Q: The target is a bacterial oxidoreductase.

Target sequence: MDLPDIYEFHGDWTTYVEELYEIYLETIVNDKTLKFENLPIRTRFKPMTDGKGYGFWHIISDGEEEDERDIDFRRCERLPWVHYCIKNAKQPPAPISWWKNKRGSKTHIVILNEDNGFVIILEERKDYYLLKTAYVARSRRLKDLKKERDKYWGL

Starting minibinder: QDDLNSDDFSSETGRRRFRHFKISPLRESFRWYSKQMRKVLDSGSGDFERLEKLLRQFIEQLEEILQ

Predicted starting complex, target first:
């Protein structure tokens, strides 16, 4: 019911990354009840790195260039928030809300927890949503995102 | 936002993209072990055995990450 605590790093990266992947599998990949607008959430698996899917590595990392991305521990810690925010995304007004944003030929779903700036990006597909990324928006970006949301809903 | 409009999952991204992401675990491990060692120092206990153990564990973590 409540936003889960962040999953803090504890000094052992090899163990931590395995624990994060277990969270990712349990709360996102293998939870058949996780839906957005009555459609399932899917993730990209290929290519696999160290036995873990591409979508996992992408969601815990940051960087504009794919071959220069690095682990982002603020994203690692907040991995448990992804399931919660997708499950509780509602039309505004709501603490966690969503809207659509067109990027060329693709439509993205933006989910925002406005209390803490956590953002999730889904890509709309024919019969599912693809989990793309999640991050914490800073105050300037958060302000811009709220304007996008309000424009979409006519608020 | 650098991820907001990225098509990172396209078929054109068949090349491996995560070969260099070990820098942050090194940095975060350093931060974490530094914090633990500072707690021991701030306690005033003079527990050098614990400081040595923390340092050894930190070196083991660095070696493991760099493999």
């Amino acid at each position: 019911m409540d936003l889960p605590d962040i999953y803090e790093f504890h000094g052992d990266w090899t163990t931590y990354v395995e624990e994060l992947y277990e969270i990712y599998l349990e709360t996102i990949v293998n939870d058949k009840t996780l839906k957005f607008e009555n459609l399932p959430i899917r993730t990209r698996f290929k290519p696999m790195t160290d036995g873990k899917g591409y979508g996992f590595w992408h969601i815990i990392s940051d960087g504009e260039e794919e071959d220069e991305r690095d682990i982002d521990f603020r994203r690692c810690e907040r991995l448990p928030w992804v399931h919660y925010c997708i499950k509780n995304a509602k039309q505004p007004p709501a603490p966690i809300s969503w809207w659509k944003n067109k990027r060329g030929s693709k439509t993205h779903i933006v989910i925002l927890n406005e209390d803490n700036g956590f953002v999730i990006i889904l890509e709309e597909r024919k019969d599912y949503y693809l989990l793309k990324t999640a991050y914490v928006a800073r105050s300037r970006r958060l302000k811009d995102l709220k304007k996008e949301r309000d424009k979409y809903w006519g608020l | 936002q650098d991820d907001l409009n990225s098509d990172d999952f396209s078929s054109e991204t068949g090349r491996r993209r995560f070969r260099h992401f070990k820098i942050s675990p090194l940095r975060e491990s350093f931060r974490w072990y530094s914090k633990q060692m500072r707690k021991v120092l701030d306690s005033g206990s003079g527990d050098f055995e614990r400081l040595e153990k923390l340092l050894r564990q930190f070196i083991e973590q660095l070696e493991e990450i760099l493999q």

All structures and binding changes here are computed predictions, not laboratory measurements.

Binder Gln61, in helix 2, rests against target Gly11 and Asp12 and hydrogen-bonds to Trp13's backbone. Would Q61N give a stronger or weaker binder?

A: Stronger, by prediction, so it becomes the running best. Asn61 keeps the Asp12 contact and bonds to Gly11's backbone instead. The shorter amide may suit this target loop better, though the pose also shifts.

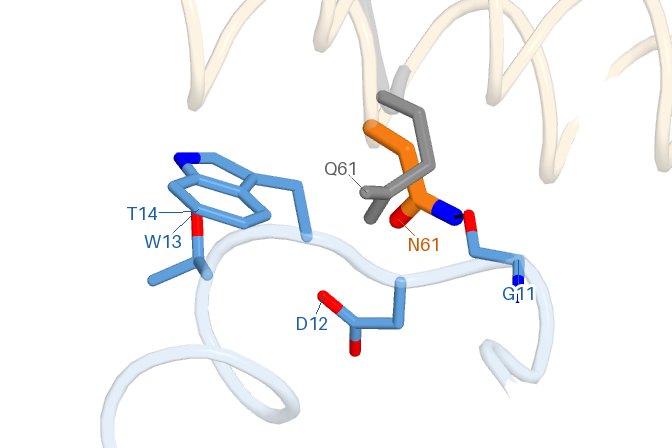
Q61N beside target Gly11, Asp12, Trp13 and Thr14, with the old side chain gray, the new orange and the target blue. These views use one predicted model apiece and draw its polar contacts as dashes; the text goes by what most predictions agree on, which may be fewer bonds.

Q: Binder Arg16 has no steady target contact. I can only afford variants that improve binding; does R16Q qualify?

A: It doesn't; predicted binding is flat. Gln16 finds no steady partner either.

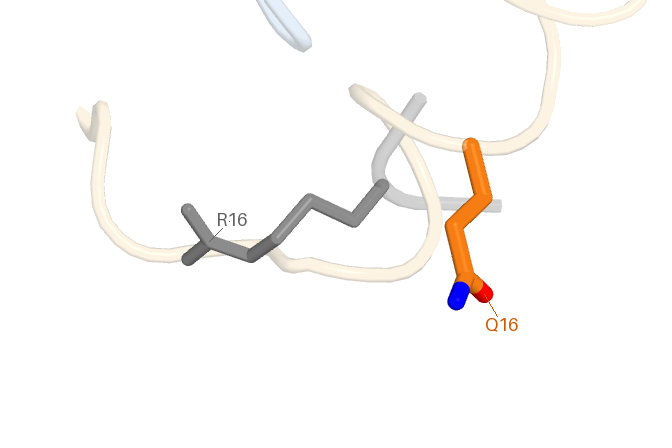
R16Q, with the old binder overlaid on the new pose and no target residue close enough to draw.

Q: Binder His20 grazes target Asp67, while binder Glu28 lies against target Phe9 and Phe73 and pairs with Arg74. Might you tell me how H20N with E28D affects binding?

A: It is predicted to be far weaker, with no reliable pose. Aspartate may be too short for Glu28's contacts, but either replacement could be responsible.

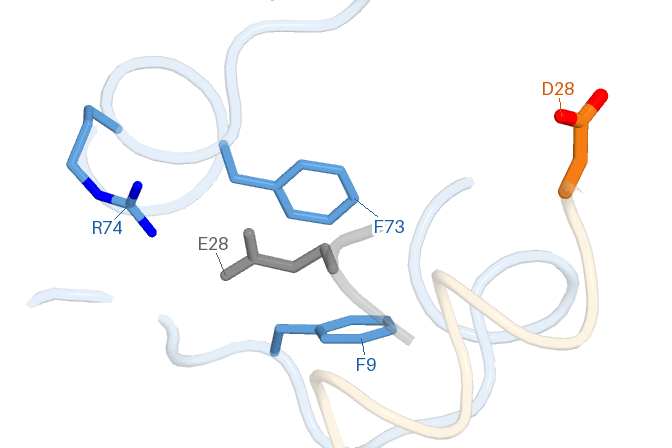
E28D overlaid on the earlier pose, beside target Phe9, Phe73 and Arg74.

Q: Binder Arg31 sits near the like-charged target Arg74. Would swapping the running best for R31W improve our hit?

A: No, it's a lateral change in the model. Trp31 removes the apparent repulsion but makes no lasting contact.

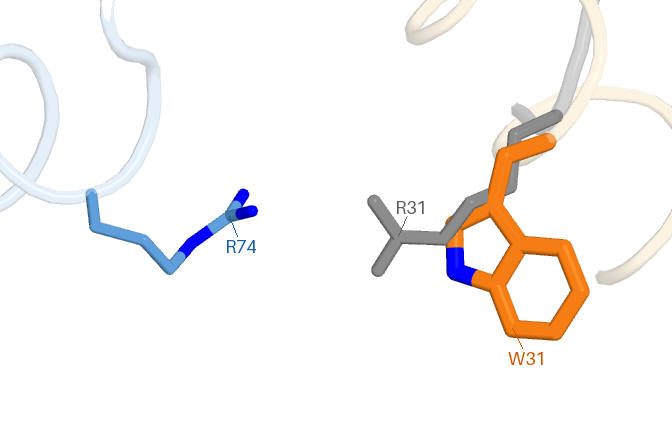
R31W beside target Arg74.

Q: Binder Glu28 meets two target phenylalanines and Arg74, but also lies near target Glu77. Would you call E28Q stronger or weaker?

A: Weaker, as modelled. Gln28 still touches both rings but forms no salt bridge, suggesting that the negative charge helps here despite Glu77.

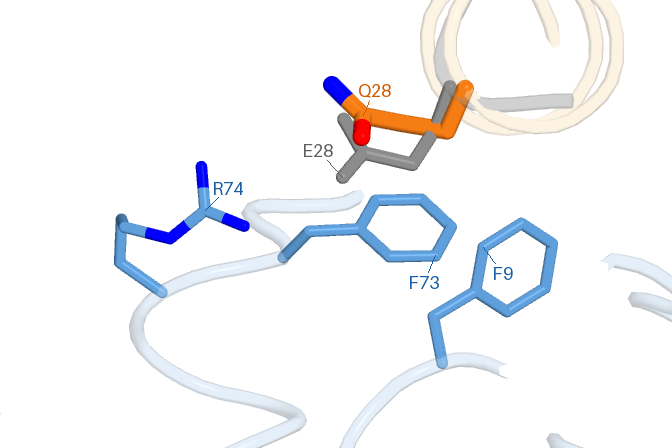
E28Q beside target Phe9, Phe73 and Arg74.

Q: Binder Ser24 hydrogen-bonds to target Asp70 and Ile71 and, like Glu28, touches target Phe73. Does S24M with E28I earn a place in my budget?

A: It doesn't; predicted binding drops sharply, and no dependable pose emerges. Neither hydrophobic side chain can make the old polar contacts, a plausible cause, though their effects cannot be separated.

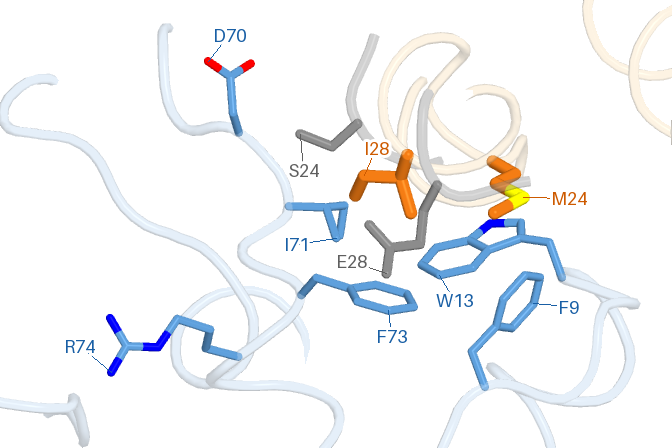
S24M and E28I beside target Phe9, Trp13, Asp70, Ile71, Phe73 and Arg74.

Q: Binder Pro25 nestles against target Trp13, Ile71 and Phe73. Could you tell me which way P25I moves binding?

A: Toward a weaker predicted binder. Of those three, Ile25 keeps only Trp13. Proline's compact ring probably fits this hydrophobic patch better than a branched chain.

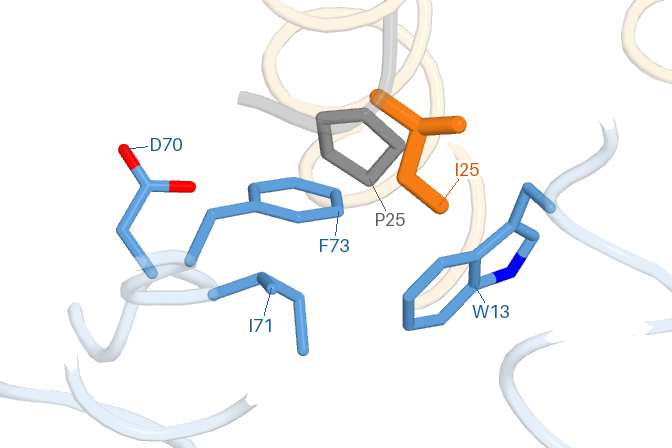
P25I beside target Trp13, Asp70, Ile71 and Phe73.

Q: The binder's own Phe9, in a loop, touches target Arg44, Pro47 and Tyr54; binder Arg15 has no steady partner. Would F9I with R15Y improve our hit?

A: No, the prediction is about level. Ile9 retains only Tyr54 and Tyr15 stays unengaged, so the ring's other contacts seem dispensable.

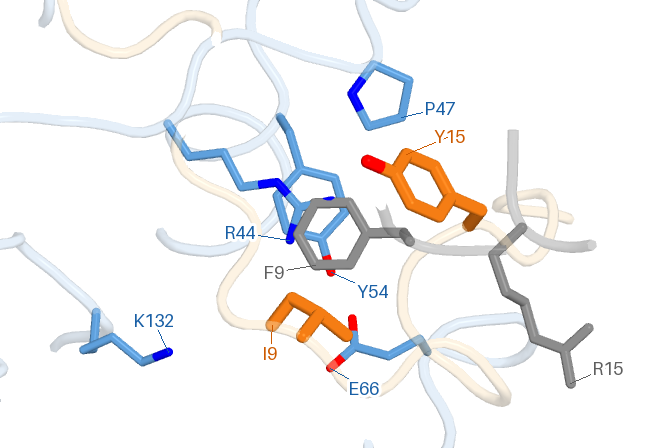
F9I and R15Y near target Arg44, Pro47, Tyr54, Glu66 and Lys132, with the old binder overlaid on the new pose.

Q: Binder Glu64, in helix 2, lies close to target Asp12. Is E64K stronger or weaker?

A: Stronger in the model, and it joins Q61N in the running best. Lys64 forms a salt bridge with Asp12, so the gain probably comes from turning repulsion into attraction.

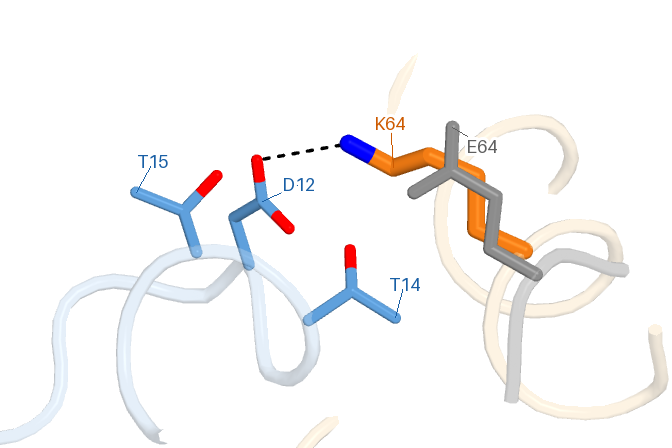
E64K beside target Asp12, Thr14 and Thr15.

Q: Binder Phe21 currently lacks a steady contact. Does F21R qualify as an improvement?

A: It doesn't; computed binding is much the same. Arg21 pairs with target Asp70 and makes a backbone hydrogen bond with Arg69. Contacts lost at binder Ser24 and Pro25 may offset these.

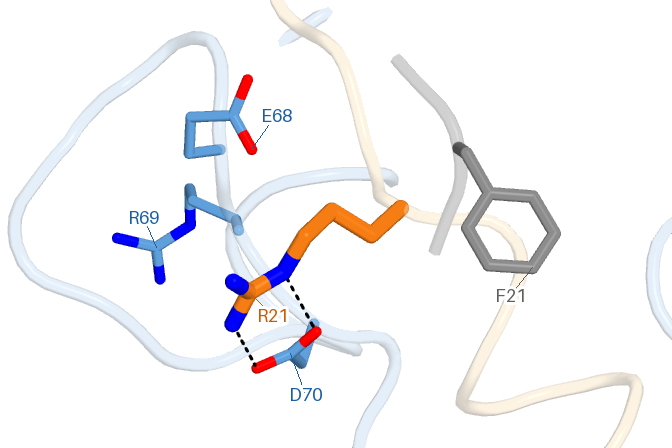
F21R beside target Glu68, Arg69 and Asp70, with the old binder overlaid on the new pose.

Q: Binder Glu28 still touches target Phe9 and Phe73 and pairs with Arg74. I wonder what E28K does to binding.

A: It makes a far weaker predicted binder. Lys28 keeps the ring contacts but loses the salt bridge. As the drop exceeds glutamine's, a positive charge near Arg74 seems especially unwelcome.

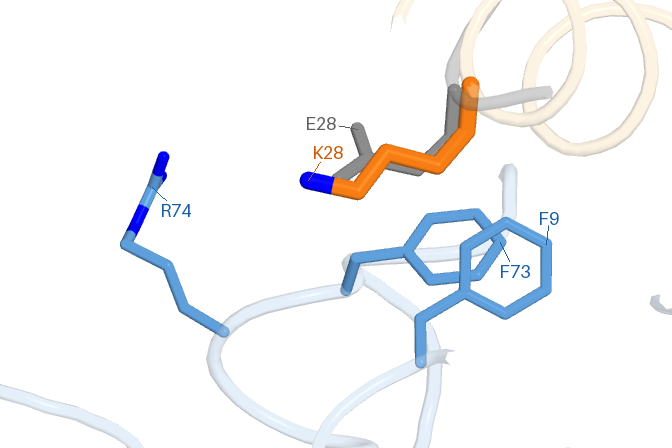
E28K beside target Phe9, Phe73 and Arg74.

Q: Binder Arg17 just brushes target Glu66. Would switching to R17N improve our hit?

A: No, it's a sideways step by prediction. Asn17 hydrogen-bonds to the backbones of target Glu66 and Asp67, but these added contacts bring no clear gain.

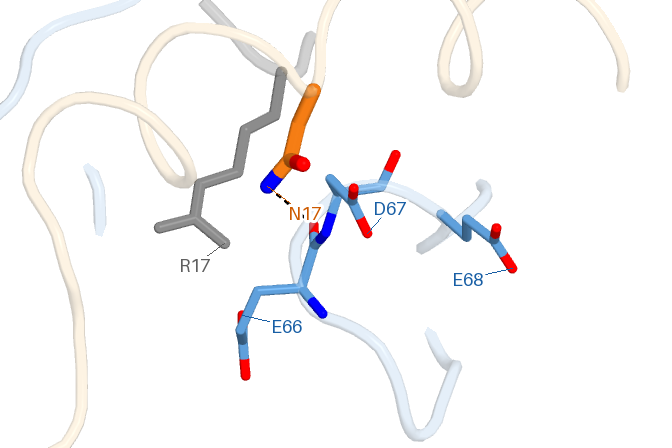
R17N beside target Glu66, Asp67 and Glu68.

Q: Binder Leu4, in the opening loop, touches target Phe45, and binder Ser29 skims target Phe9 and Gly11. Is L4K with S29T stronger or weaker?

A: Stronger, the model says, and both enter the running best. Lys4 has no steady partner, Thr29 skims the same residues, and binder Glu28 loses its salt bridge as the pose shifts. The contacts don't explain the gain, and neither replacement can be credited alone.

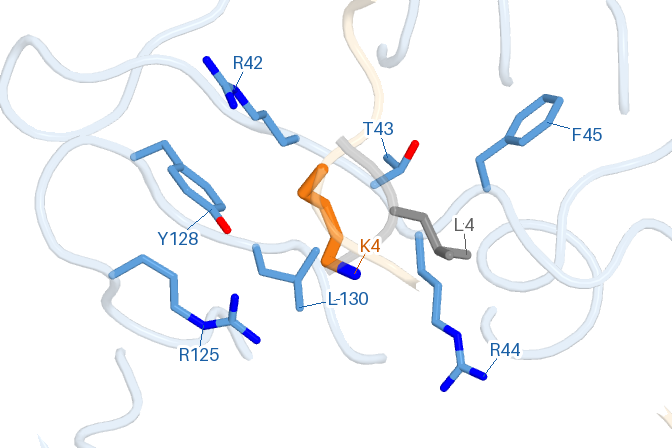
L4K with nearby target residues, including Arg42, Arg44, Phe45 and Tyr128.

Q: Binder Phe18 now leans on target Thr49. Does F18R merit my budget?

A: It doesn't; expected binding is flat. Arg18 holds no steady contact, suggesting that the ring contributes little at this stage.

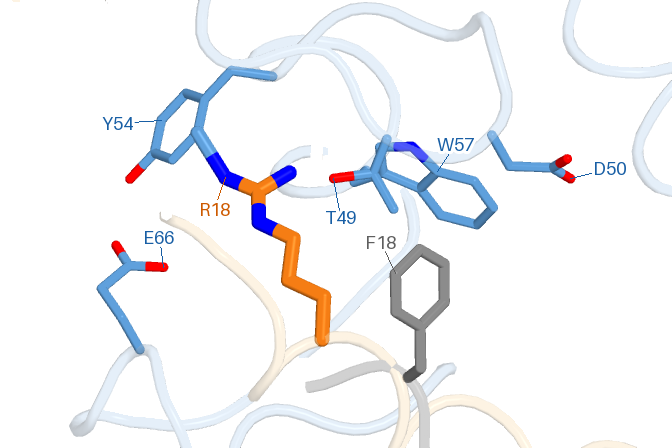
F18R beside target Thr49, Asp50, Tyr54, Trp57 and Glu66.

Q: Binder Glu28 lies against target Phe9 and Phe73, and binder Tyr33 against target Gly11. Might you say how E28G with Y33S fares?

A: It is a far weaker binder by prediction. Gly28 only grazes Phe73, Ser33 loses Gly11, and binder Ser24 loses its bond to target Ile71. Stripping both side chains probably unseats helix 1, though each one's share is unknown.

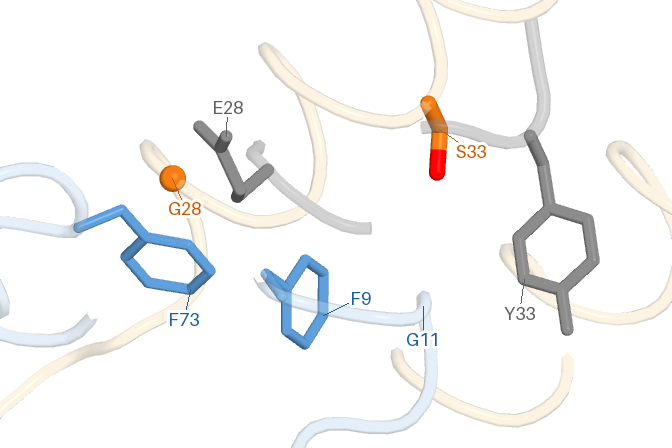
E28G and Y33S beside target Phe9, Gly11 and Phe73.

Q: Binder Ser24 hydrogen-bonds to target Asp70 and Ile71, and binder Asn61 to target Gly11. Would S24F with N61K improve on the running best?

A: No, it's a large predicted setback, without a trustworthy pose. Bigger side chains may not fit so near the target's backbone, but either replacement could be the cause.

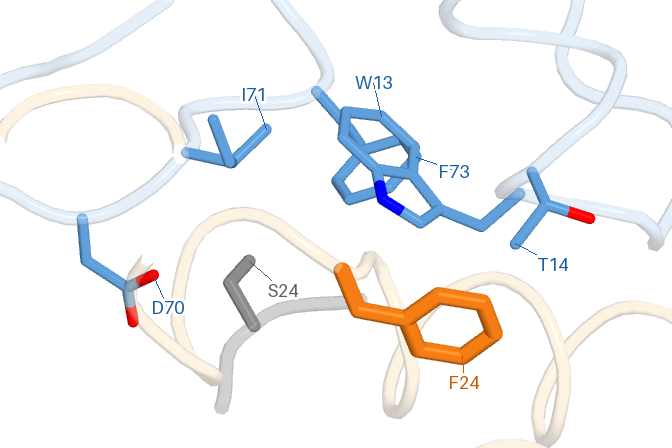
S24F overlaid on the earlier pose, beside target Trp13, Thr14, Asp70, Ile71 and Phe73.

Q: In the binder's opening loop, Asp3 has no steady partner and Asp8 brushes target Arg44. Is D3Q with D8E stronger or weaker?

A: Neither; predicted binding is comparable. Gln3 reaches target Lys46 while Glu8 has no lasting contact, apparently a minor exchange.

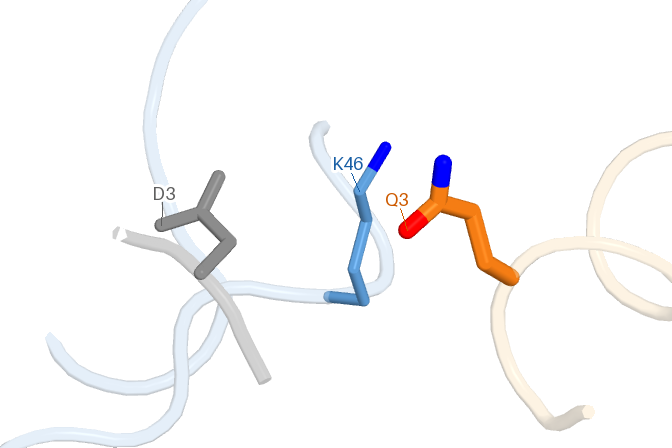
D3Q beside target Lys46, with the old binder overlaid on the new pose.

Q: Binder Asp2 is unengaged, and binder Phe18 touches target Thr49. Does D2H with F18I qualify for my budget?

A: It doesn't; modelled binding stays level. Neither new residue holds a steady contact, again suggesting that Phe18 is replaceable.

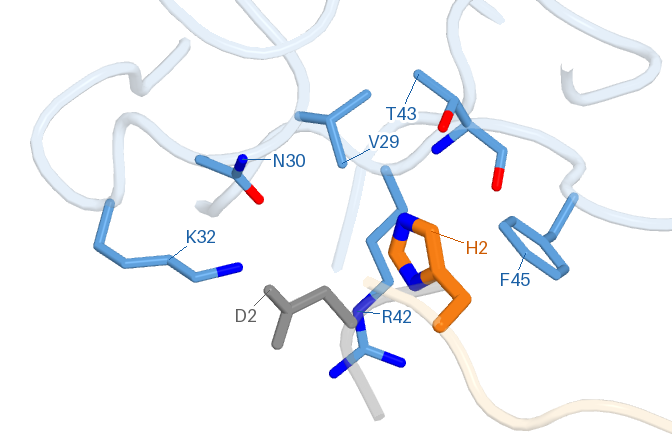
D2H with nearby target residues, including Asn30, Lys32, Arg42 and Phe45.

Q: Which design is best overall?

A: The one carrying L4K, S29T, Q61N and E64K. It is predicted to bind far better than the starting design, with a confidently modelled interface.

Final sequence: QDDKNSDDFSSETGRRRFRHFKISPLRETFRWYSKQMRKVLDSGSGDFERLEKLLRQFIENLEKILQ

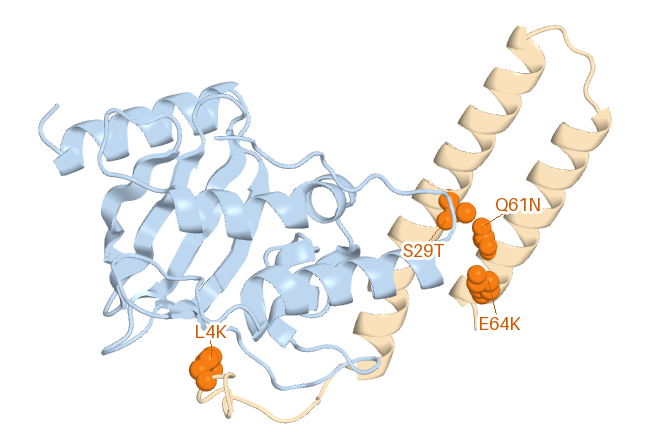
The final complex, with the target pale blue, the binder pale orange and side chains that differ from the start as orange spheres.

Q: What does this target want from a binder?

A: The predictions favor a helix 1 anchored by binder Ser24, Pro25 and Glu28 against target Phe9, Trp13, Asp70, Ile71 and Phe73. At 25, compact proline beats isoleucine. At 28, glutamate beats glutamine and especially lysine, although its salt bridge to target Arg74 comes and goes. Position 24 appears to need a small hydrogen-bonding side chain, but that evidence comes only from paired replacements.

Along the target's Gly11 and Asp12 loop, the predictions favor a short amide at binder position 61 and a positive charge at 64. Binder Trp32, Tyr33 and Ile65 add aromatic and hydrophobic packing nearby, though none is varied alone.

They argue against bulk at 24, against shortening Glu28 or removing its negative charge, and against an acid at 64. Binder positions 15 to 18, 21 and 31 tolerate the replacements tried, but even added contacts there bring no predicted gain.